Substitutions in a minibinder against Protein yippee-like

The target is Protein yippee-like from Tubulinosematidae.

Target sequence: MSENTLQNPFVVQCKNCLRIVADSFSLLNFKKEILLFSSISENIHLNDKEKDSDEPYDYKCKYLDLECLCSNVIGRKYLSVNENIQEMMLKFCIYKKCVISYQLGSNIEIKEHTLSSLAEEVSKLQKFCVYLHNKLEKKQDH

Starting binder sequence: PSEIARISRTMLELIALFRIMADVTPEQEETLRNFEDFLYRLVEEGEATREDKMDFAAYLHLFMKFLDKLAAKHGGESYAEFLRNN

Backbone model:
């Protein structure tokens, strides 16, 4: 069991079949349409047919489709990248519109994100920010 | 003043504090700017969809990672350790 386990973790599930796709532990970045993960669930497999993108942003970048066991294409894994998407090289790009997320509660319950849960997390982060600020001031190092 | 607007304003203050405490990398800067734009929109709209709540949770996770890096750099407790001890 990792002592660096994320606090208030969440899972990401396929909208079509609700199979688990990934969790917050593996989340590397988030952009408008893409969740970027370092690893994904065994419920997701790579299609072995290479494709080229025709979109301006990732023009001619090569990728493989990520497919859920329910046969839905839910993302891609880039095999080649350009200057716009260097961080996505060999990572798992999940289409935000193809998935939903739920927070993991106590006793391994899956719960929707609520304003109350978000407020609680913001409050905890605020206390942590104050802790770090005070620690930096006490060291008197600049 | 709605609840989502209130917590979004609080989060904007935390980002500002982080920028004061840390040497923000270019990659962090992009994420922080996107988070700020998202938060300003929530403040203006005063309500959040289910998708907005998912996005908020993802951004909070990334921000927590930024704080963990800052803590490690300066010999502080990780977020998980801090919560356990407090």
């Amino acid at each position: 069991m990792s002592e660096n386990t994320l606090q208030n973790p969440f899972v990401v599930q396929c909208k079509n079949c609700l199979r688990i796709v990934a969790d917050s532990f593996s989340l590397l970045n988030f952009k408008k349409e893409i969740l970027l993960f370092s690893s994904i669930s065994e419920n997701i497999h790579l299609n072995d047919k290479e494709k080229d993108s025709d979109e301006p942003y990732d023009y001619k970048c090569k990728y493989l489709d990520l497919e859920c066991l329910c046969s839905n294409v839910i993302g891609r894994k880039y095999l080649s990248v350009n200057e716009n998407i260097q961080e996505m090289m060999l990572k798992f790009c999940i289409y935000k519109k193809c998935v939903i997320s739920y927070q993991l509660g106590s006793n391994i319950e899956i719960k929707e994100h609520t304003l109350s849960s978000l407020a609680e997390e913001v409050s905890k982060l605020q206390k942590f920010c104050v802790y770090l600020h005070n620690k930096l001031e006490k060291k008197q190092d600049h | 003043p709605s609840e989502i607007a209130r917590i979004s304003r609080t989060m904007l203050e935390l980002i500002a504090l982080f920028r004061i405490m840390a040497d923000v990398t270019p990659e962090q800067e992009e994420t922080l700017r996107n988070f700020e734009d998202f938060l300003y929109r929530l403040v203006e709209e005063g309500e959040a969809t289910r998708e907005d709540k998912m996005d908020f949770a993802a951004y909070l996770h990334l921000f927590m990672k930024f704080l963990d890096k800052l803590a490690a750099k300066h010999g502080g407790e990780s977020y998980a350790e801090f919560l356990r001890n407090n």

Every structure here is predicted, and every binding outcome is computed from those structures rather than measured.

Design 1. Problem: How should a binder with methionine 54 to leucine (helix 3) and phenylalanine 82 to tyrosine (helix 4) rank against the starting design? Solution: Level with it in predicted binding, so the start is retained. Leu54 keeps the target's Ser101 but trades Ile100 and His113 for Phe10. Tyr82, still aromatic, meets the same target residues as before: Lys127, Phe128 and Tyr131.

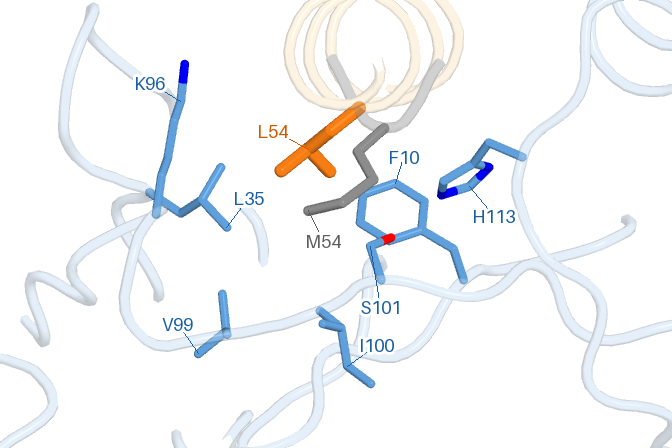
Methionine 54 to leucine, with the old side chain gray, the new one orange, and target residues including Phe10, Ser101 and His113 blue. The close-ups each come from a single predicted structure, whose polar contacts are dashed; only those that persist from model to model count as bonds in the text.

Design 2. Problem: Should tyrosine 59 to aspartate (helix 3) and phenylalanine 82 to aspartate leave binding intact, or change it? Solution: Leave it intact, by prediction. Asp59 still lies against the target's Phe30, while Asp82 keeps only Phe128. Neither aromatic ring of the binder seems essential here.

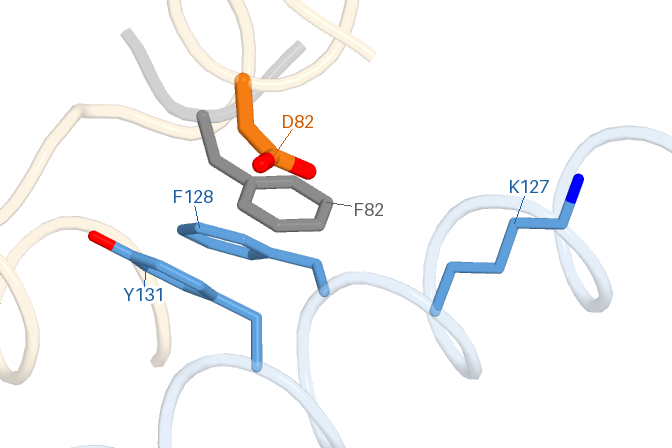
Phenylalanine 82 to aspartate, with target Lys127, Phe128 and Tyr131.

Design 3. Problem: Does a design with arginine 50 to glutamine and leucine 62 to aspartate, both in helix 3, outperform the best design so far? Solution: No; predicted binding is on par. Position 50 exchanges a hydrogen bond to target Tyr102 and a salt bridge with Glu112 for a hydrogen bond to the His113 backbone. Leu62 rests on target Leu27, Asn29 and Phe30, whereas the charged aspartate only grazes the last two.

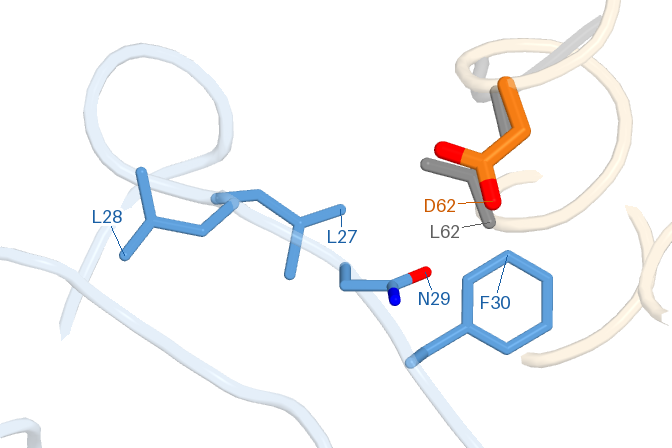
Leucine 62 to aspartate, with target Leu27, Asn29 and Phe30.

Design 4. Problem: True or false: leucine 60 to asparagine with histidine 74 to aspartate, both in helix 3, would improve binding. Solution: False; the modelled designs tie. Asn60 loses target Val122, but its amide hydrogen-bonds to Glu121. Asp74 loses a backbone hydrogen bond to target Lys139 and most contact with Leu136. The new bond may offset some of these losses.

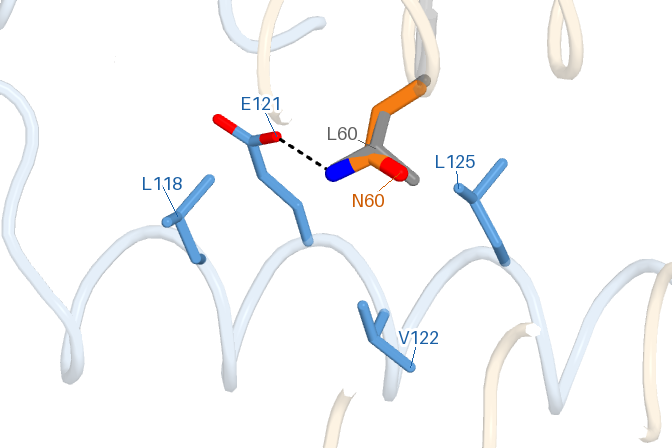
Leucine 60 to asparagine, with target Glu121, Val122 and Leu125.

Design 5. Problem: Would the loop substitutions glycine 76 to leucine and glutamate 77 to leucine make binding weaker or stronger? Solution: Probably neither; the predictions are roughly equal. Leu76 supplies a side chain that reaches target Tyr131, Leu132, Lys135 and Leu136, and Leu77 preserves the contacts with Tyr131. The binder's Ala71 loses target Leu132, so some of the new packing may simply replace old.

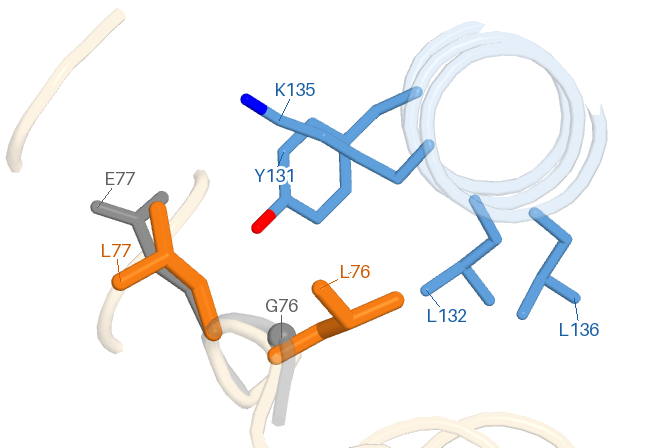
Glycine 76 to leucine and glutamate 77 to leucine, with target Tyr131, Leu132, Lys135 and Leu136.

Design 6. Problem: Give a verdict on leucine 17 to isoleucine (helix 1) with aspartate 68 to asparagine (helix 3): tighter, looser or the same? Solution: The same, as computed. Ile17, branched nearer the backbone, gives up target Cys129 and His133 at no apparent cost. Position 68 only brushes target Phe128, charged or not.

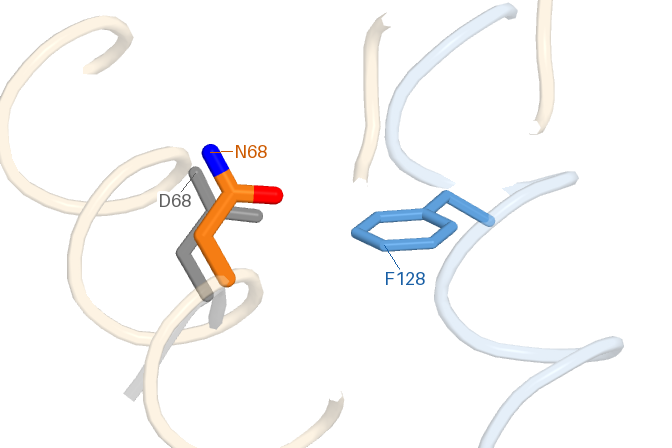
Aspartate 68 to asparagine, with target Phe128.

Design 7. Problem: How should leucine 60 to serine with phenylalanine 82 to tyrosine rank against the best design so far? Solution: Level, by prediction. The small Ser60 gives up nearly all contact with target Glu121, Val122 and Leu125, while Tyr82 again keeps its partners. The binder's Met11 now reaches target Leu125, perhaps compensating.

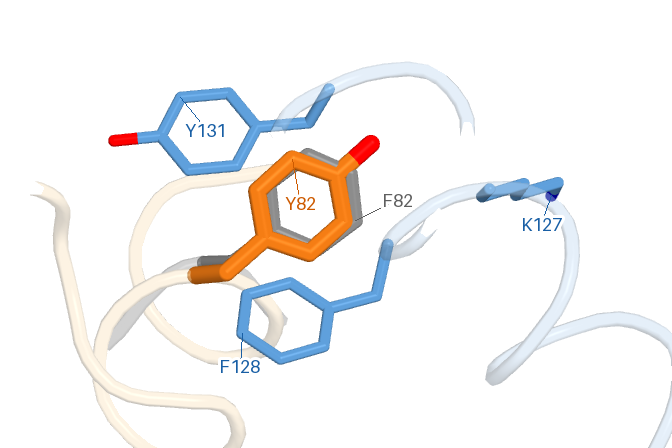
Phenylalanine 82 to tyrosine, with target Lys127, Phe128 and Tyr131.

Design 8. Problem: Should histidine 61 to tyrosine and alanine 71 to arginine, both in helix 3, leave binding intact, or change it? Solution: It is expected to stay intact. Tyr61 loses target Leu27 and a hydrogen bond to the Ser24 backbone, but its larger ring gains Leu6, Pro9 and Phe10. Arg71 adds target Phe128. Extra packing may balance the lost hydrogen bonding.

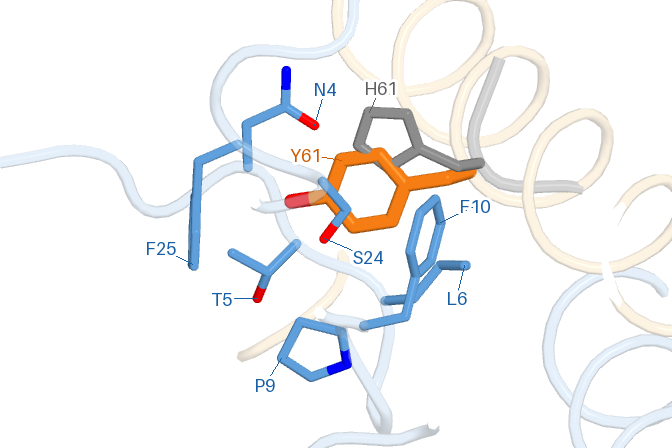
Histidine 61 to tyrosine, with target Leu6, Pro9, Phe10 and Ser24.

Design 9. Problem: Does glutamate 51 to tryptophan (helix 3) with tyrosine 79 to methionine (helix 4) outperform the best design so far? Solution: No; computed binding is on par. Trp51 sacrifices a salt bridge with target Lys96 but spreads across Lys15, Lys96 and Val99. Met79 loses target Gln7 and Glu121, yet its nonpolar chain still covers Lys124, Leu125 and Phe128.

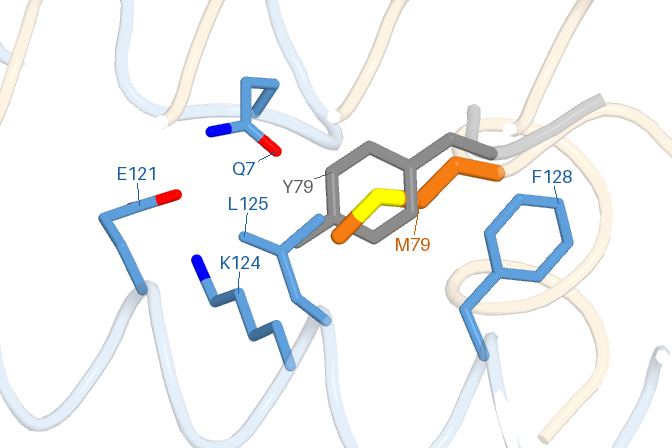
Tyrosine 79 to methionine, with target Glu121, Lys124, Leu125 and Phe128.

Design 10. Problem: True or false: lysine 53 to isoleucine with methionine 64 to arginine, both in helix 3, would improve binding. Solution: False; a tie is predicted. Ile53 keeps target His113 and Leu118, swapping Leu115 for Thr114. Arg64 leans on target Leu125 as methionine does, plausibly using the nonpolar stretch of its side chain.

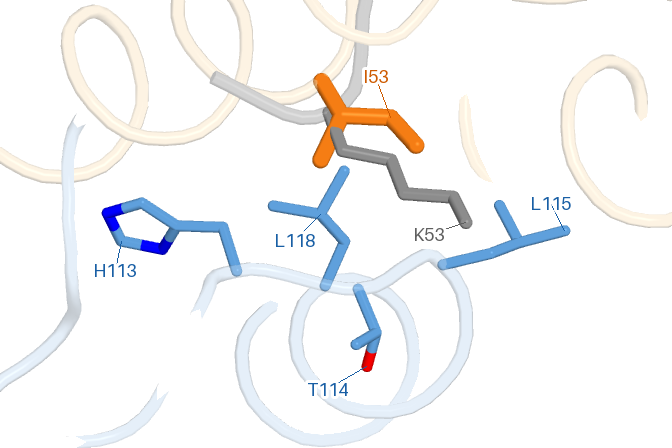
Lysine 53 to isoleucine, with target His113, Thr114, Leu115 and Leu118.

Design 11. Problem: Would aspartate 55 to leucine (helix 3) with tyrosine 79 to leucine make binding weaker or stronger? Solution: Probably neither; modelled binding is about equal, and the start remains the best design so far. Leu55 still touches target Phe30 and Lys96 but cannot form the salt bridge with Lys96, which appears dispensable. Leu79 retains only target Phe128.

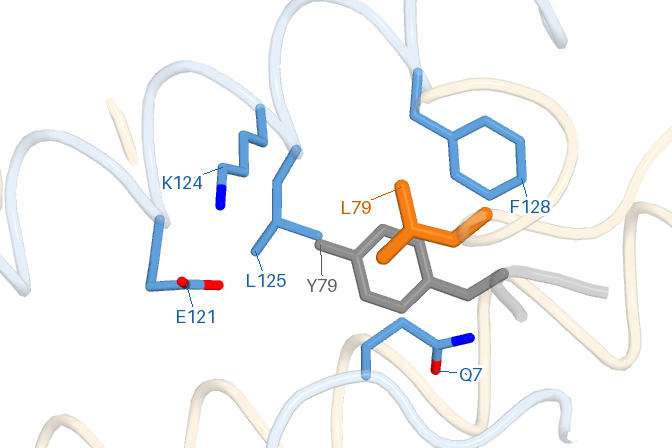
Tyrosine 79 to leucine, with target Gln7, Lys124, Leu125 and Phe128.

Design 12. Problem: Give a verdict on lysine 53 to arginine with alanine 58 to isoleucine, both in helix 3: tighter, looser or the same? Solution: Tighter, by prediction, and both substitutions are carried forward. Arg53 keeps lysine's contacts, adds target Thr114 and hydrogen-bonds to the His113 backbone. Where alanine meets only target Phe30, Ile58 also reaches Phe10 and Leu35, apparently filling out a hydrophobic patch. Either or both could be responsible.

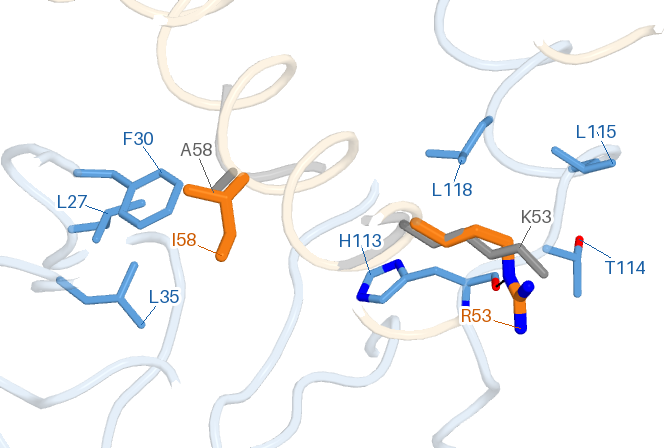
Lysine 53 to arginine and alanine 58 to isoleucine, with target Phe30, Leu35, His113 and Leu118.

Design 13. Problem: How should aspartate 55 to histidine with leucine 70 to lysine, both in helix 3, rank against the best design so far? Solution: Below it in predicted binding, so neither is kept. His55 replaces the salt bridge to target Lys96 with a hydrogen bond, and Lys70 stays on target Leu136. Since design 11 tolerates losing that bridge, a charge beside the nonpolar Leu136 may be the cost, though histidine could contribute.

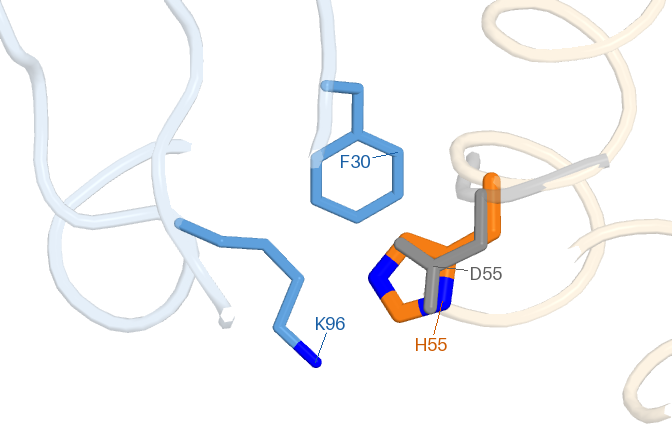
Aspartate 55 to histidine, with target Phe30 and Lys96.

Design 14. Problem: Should leucine 17 to threonine and lysine 65 to isoleucine (helix 3) leave binding intact, or change it? Solution: The predicted change is for the worse, and both are dropped. Thr17 loses target Cys129 and scarcely reaches His133. Ile65 cannot make lysine's hydrogen bond to the target's Leu27 backbone. Design 6 tolerates losing position 17's contacts, which points tentatively to position 65.

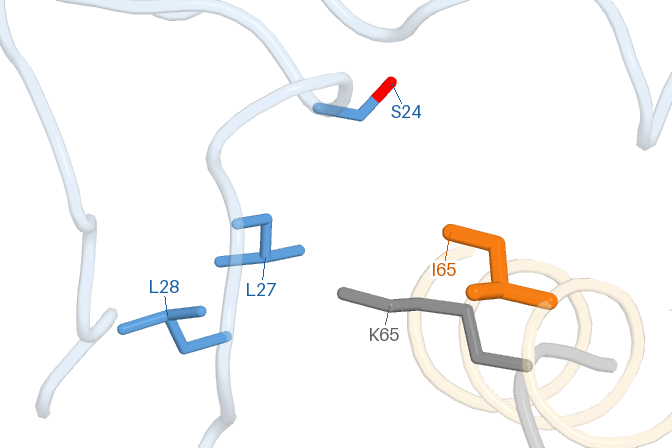
Lysine 65 to isoleucine, with target Ser24, Leu27 and Leu28.

Design 15. Problem: Does phenylalanine 63 to valine (helix 3) with glycine 75 to isoleucine (loop) outperform the best design so far? Solution: No; the predictions are on par, and neither is kept. The smaller Val63 loses target Cys129, while Ile75 settles against Leu132 and Lys135. As in design 5, added loop packing comes with no net gain.

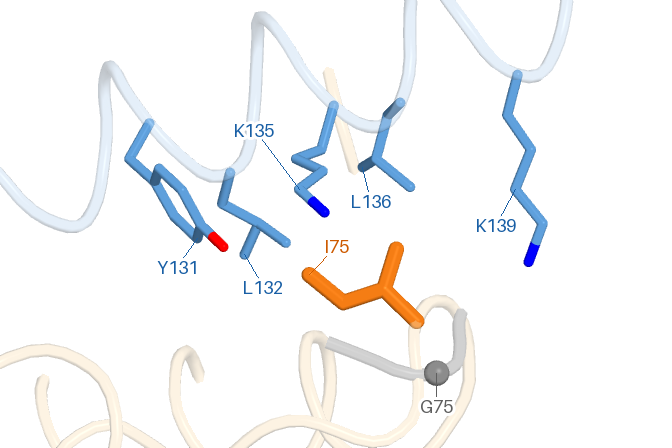
Glycine 75 to isoleucine, with target Leu132, Lys135 and Leu136.

Design 16. Problem: True or false: methionine 64 to glutamine with serine 78 to asparagine (loop) would improve binding. Solution: True, as modelled, and both are carried forward. Position 64 leaves target Leu125 for Gln7, where its new amide hydrogen-bonds to the backbone, and the binder's His61 and Lys65 gain target Leu6. Asn78, like serine, hardly meets the target. Gln64 therefore looks the likelier contributor, but no design separates the two.

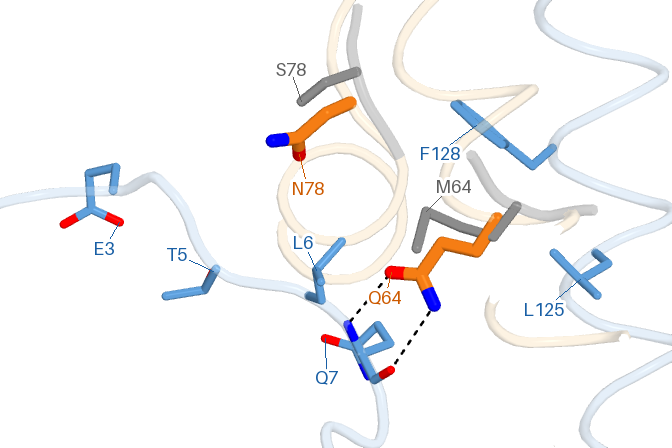
Methionine 64 to glutamine and serine 78 to asparagine, with target Thr5, Gln7, Leu125 and Phe128.

Design 17. Problem: Would tyrosine 79 to lysine with alanine 80 to asparagine, both in helix 4, make binding weaker or stronger? Solution: Weaker, by prediction, so neither is kept. Lys79 gains a salt bridge with target Glu121 and keeps Phe128, but loses Gln7, Lys124 and Leu125, including a hydrogen bond to the Leu125 backbone. Asn80 adds a hydrogen bond to the target's Thr5 backbone. The new polar contacts may be a poor exchange for tyrosine's packing.

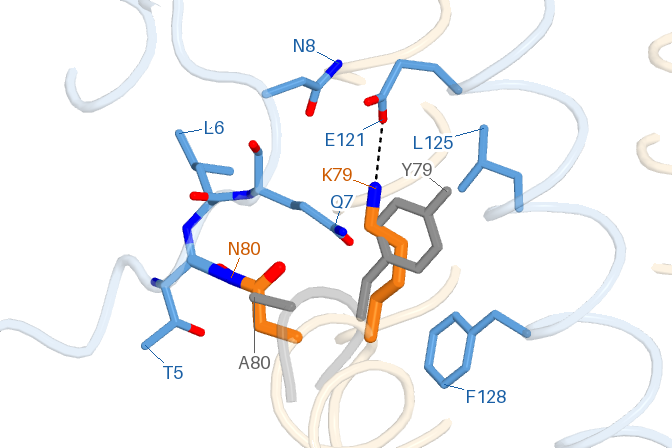
Tyrosine 79 to lysine and alanine 80 to asparagine, with target Thr5, Gln7, Glu121 and Phe128.

Design 18. Problem: Give a verdict on glutamine 64 to arginine with tyrosine 79 to histidine: tighter, looser or the same? Solution: Looser, as computed, and both are dropped. Arg64 still hydrogen-bonds to target Gln7, but no longer to its backbone. His79 keeps target Gln7 and Phe128 while losing Lys124 and Leu125. Earlier designs tolerate methionine and leucine at 79, so polarity there may hurt, although removing Gln64 could also explain the result.

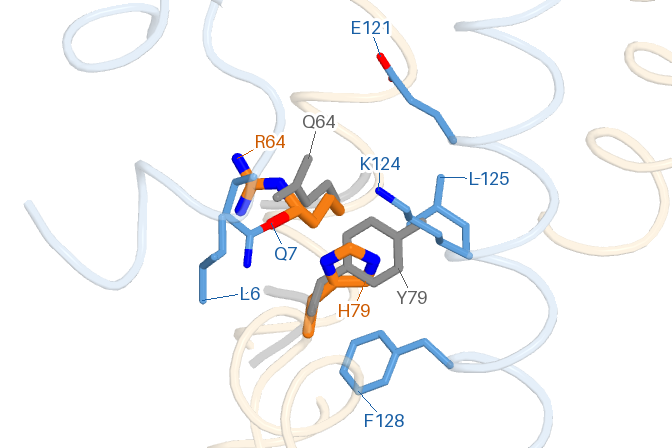
Tyrosine 79 to histidine and glutamine 64 to arginine, with target Gln7, Lys124, Leu125 and Phe128.

Design 19. Problem: How should phenylalanine 82 to leucine with leucine 83 to alanine, both in helix 4, rank against the best design so far? Solution: Below it in modelled binding, so neither is kept. Leu82 loses target Lys127, and the short Ala83 loses Gln7 and Lys124. Design 2 tolerates even aspartate at 82, so shortening Leu83 is the more plausible cause.

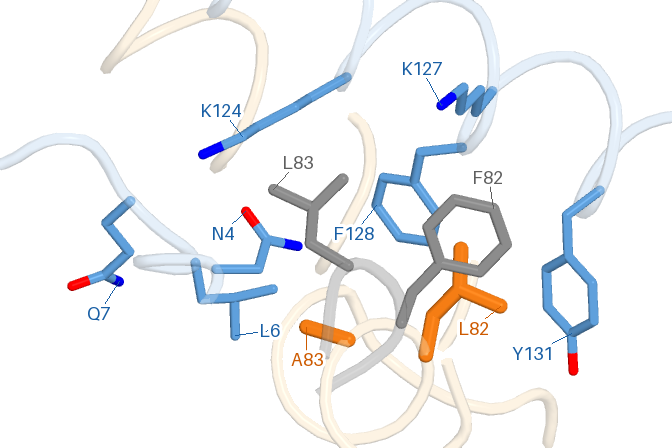
Phenylalanine 82 to leucine and leucine 83 to alanine, with target Gln7, Lys124, Lys127 and Phe128.

The best design overall is design 16, predicted to bind far better than the start. It carries lysine 53 to arginine, alanine 58 to isoleucine, methionine 64 to glutamine and serine 78 to asparagine.

Final binder sequence: PSEIARISRTMLELIALFRIMADVTPEQEETLRNFEDFLYRLVEEGEATREDRMDFAIYLHLFQKFLDKLAAKHGGENYAEFLRNN

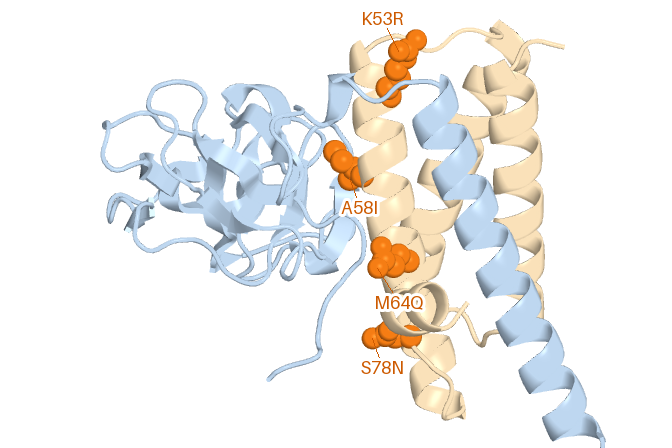
The final complex, with the target pale blue, the binder pale orange, and side chains that differ from the start as orange spheres.

The predictions favor an interface built on the binder's helix 3, with helices 1 and 4 adding nonpolar contacts along the target helix that includes Leu115 to Leu136. They favor a larger hydrophobic residue at binder position 58, against target Phe30 and Leu35, paired with arginine at 53. They also favor side chains that hydrogen-bond to the target's backbone: Arg53 to target His113, Gln64 (alongside Asn78) to target Gln7, and Lys65 to the target loop around Leu27.

Because the substitutions come in pairs, the needs of single positions are inferences. Binder positions 70, 79 and 83 appear to prefer sizeable, largely nonpolar side chains, while 59, 60 and 82 tolerate considerable change, and extra hydrophobic bulk at 75 to 77 brings no evident benefit. The predictions argue against lysine at 70, lysine or histidine at 79, alanine at 83, and removing the hydrogen-bond donor at 65.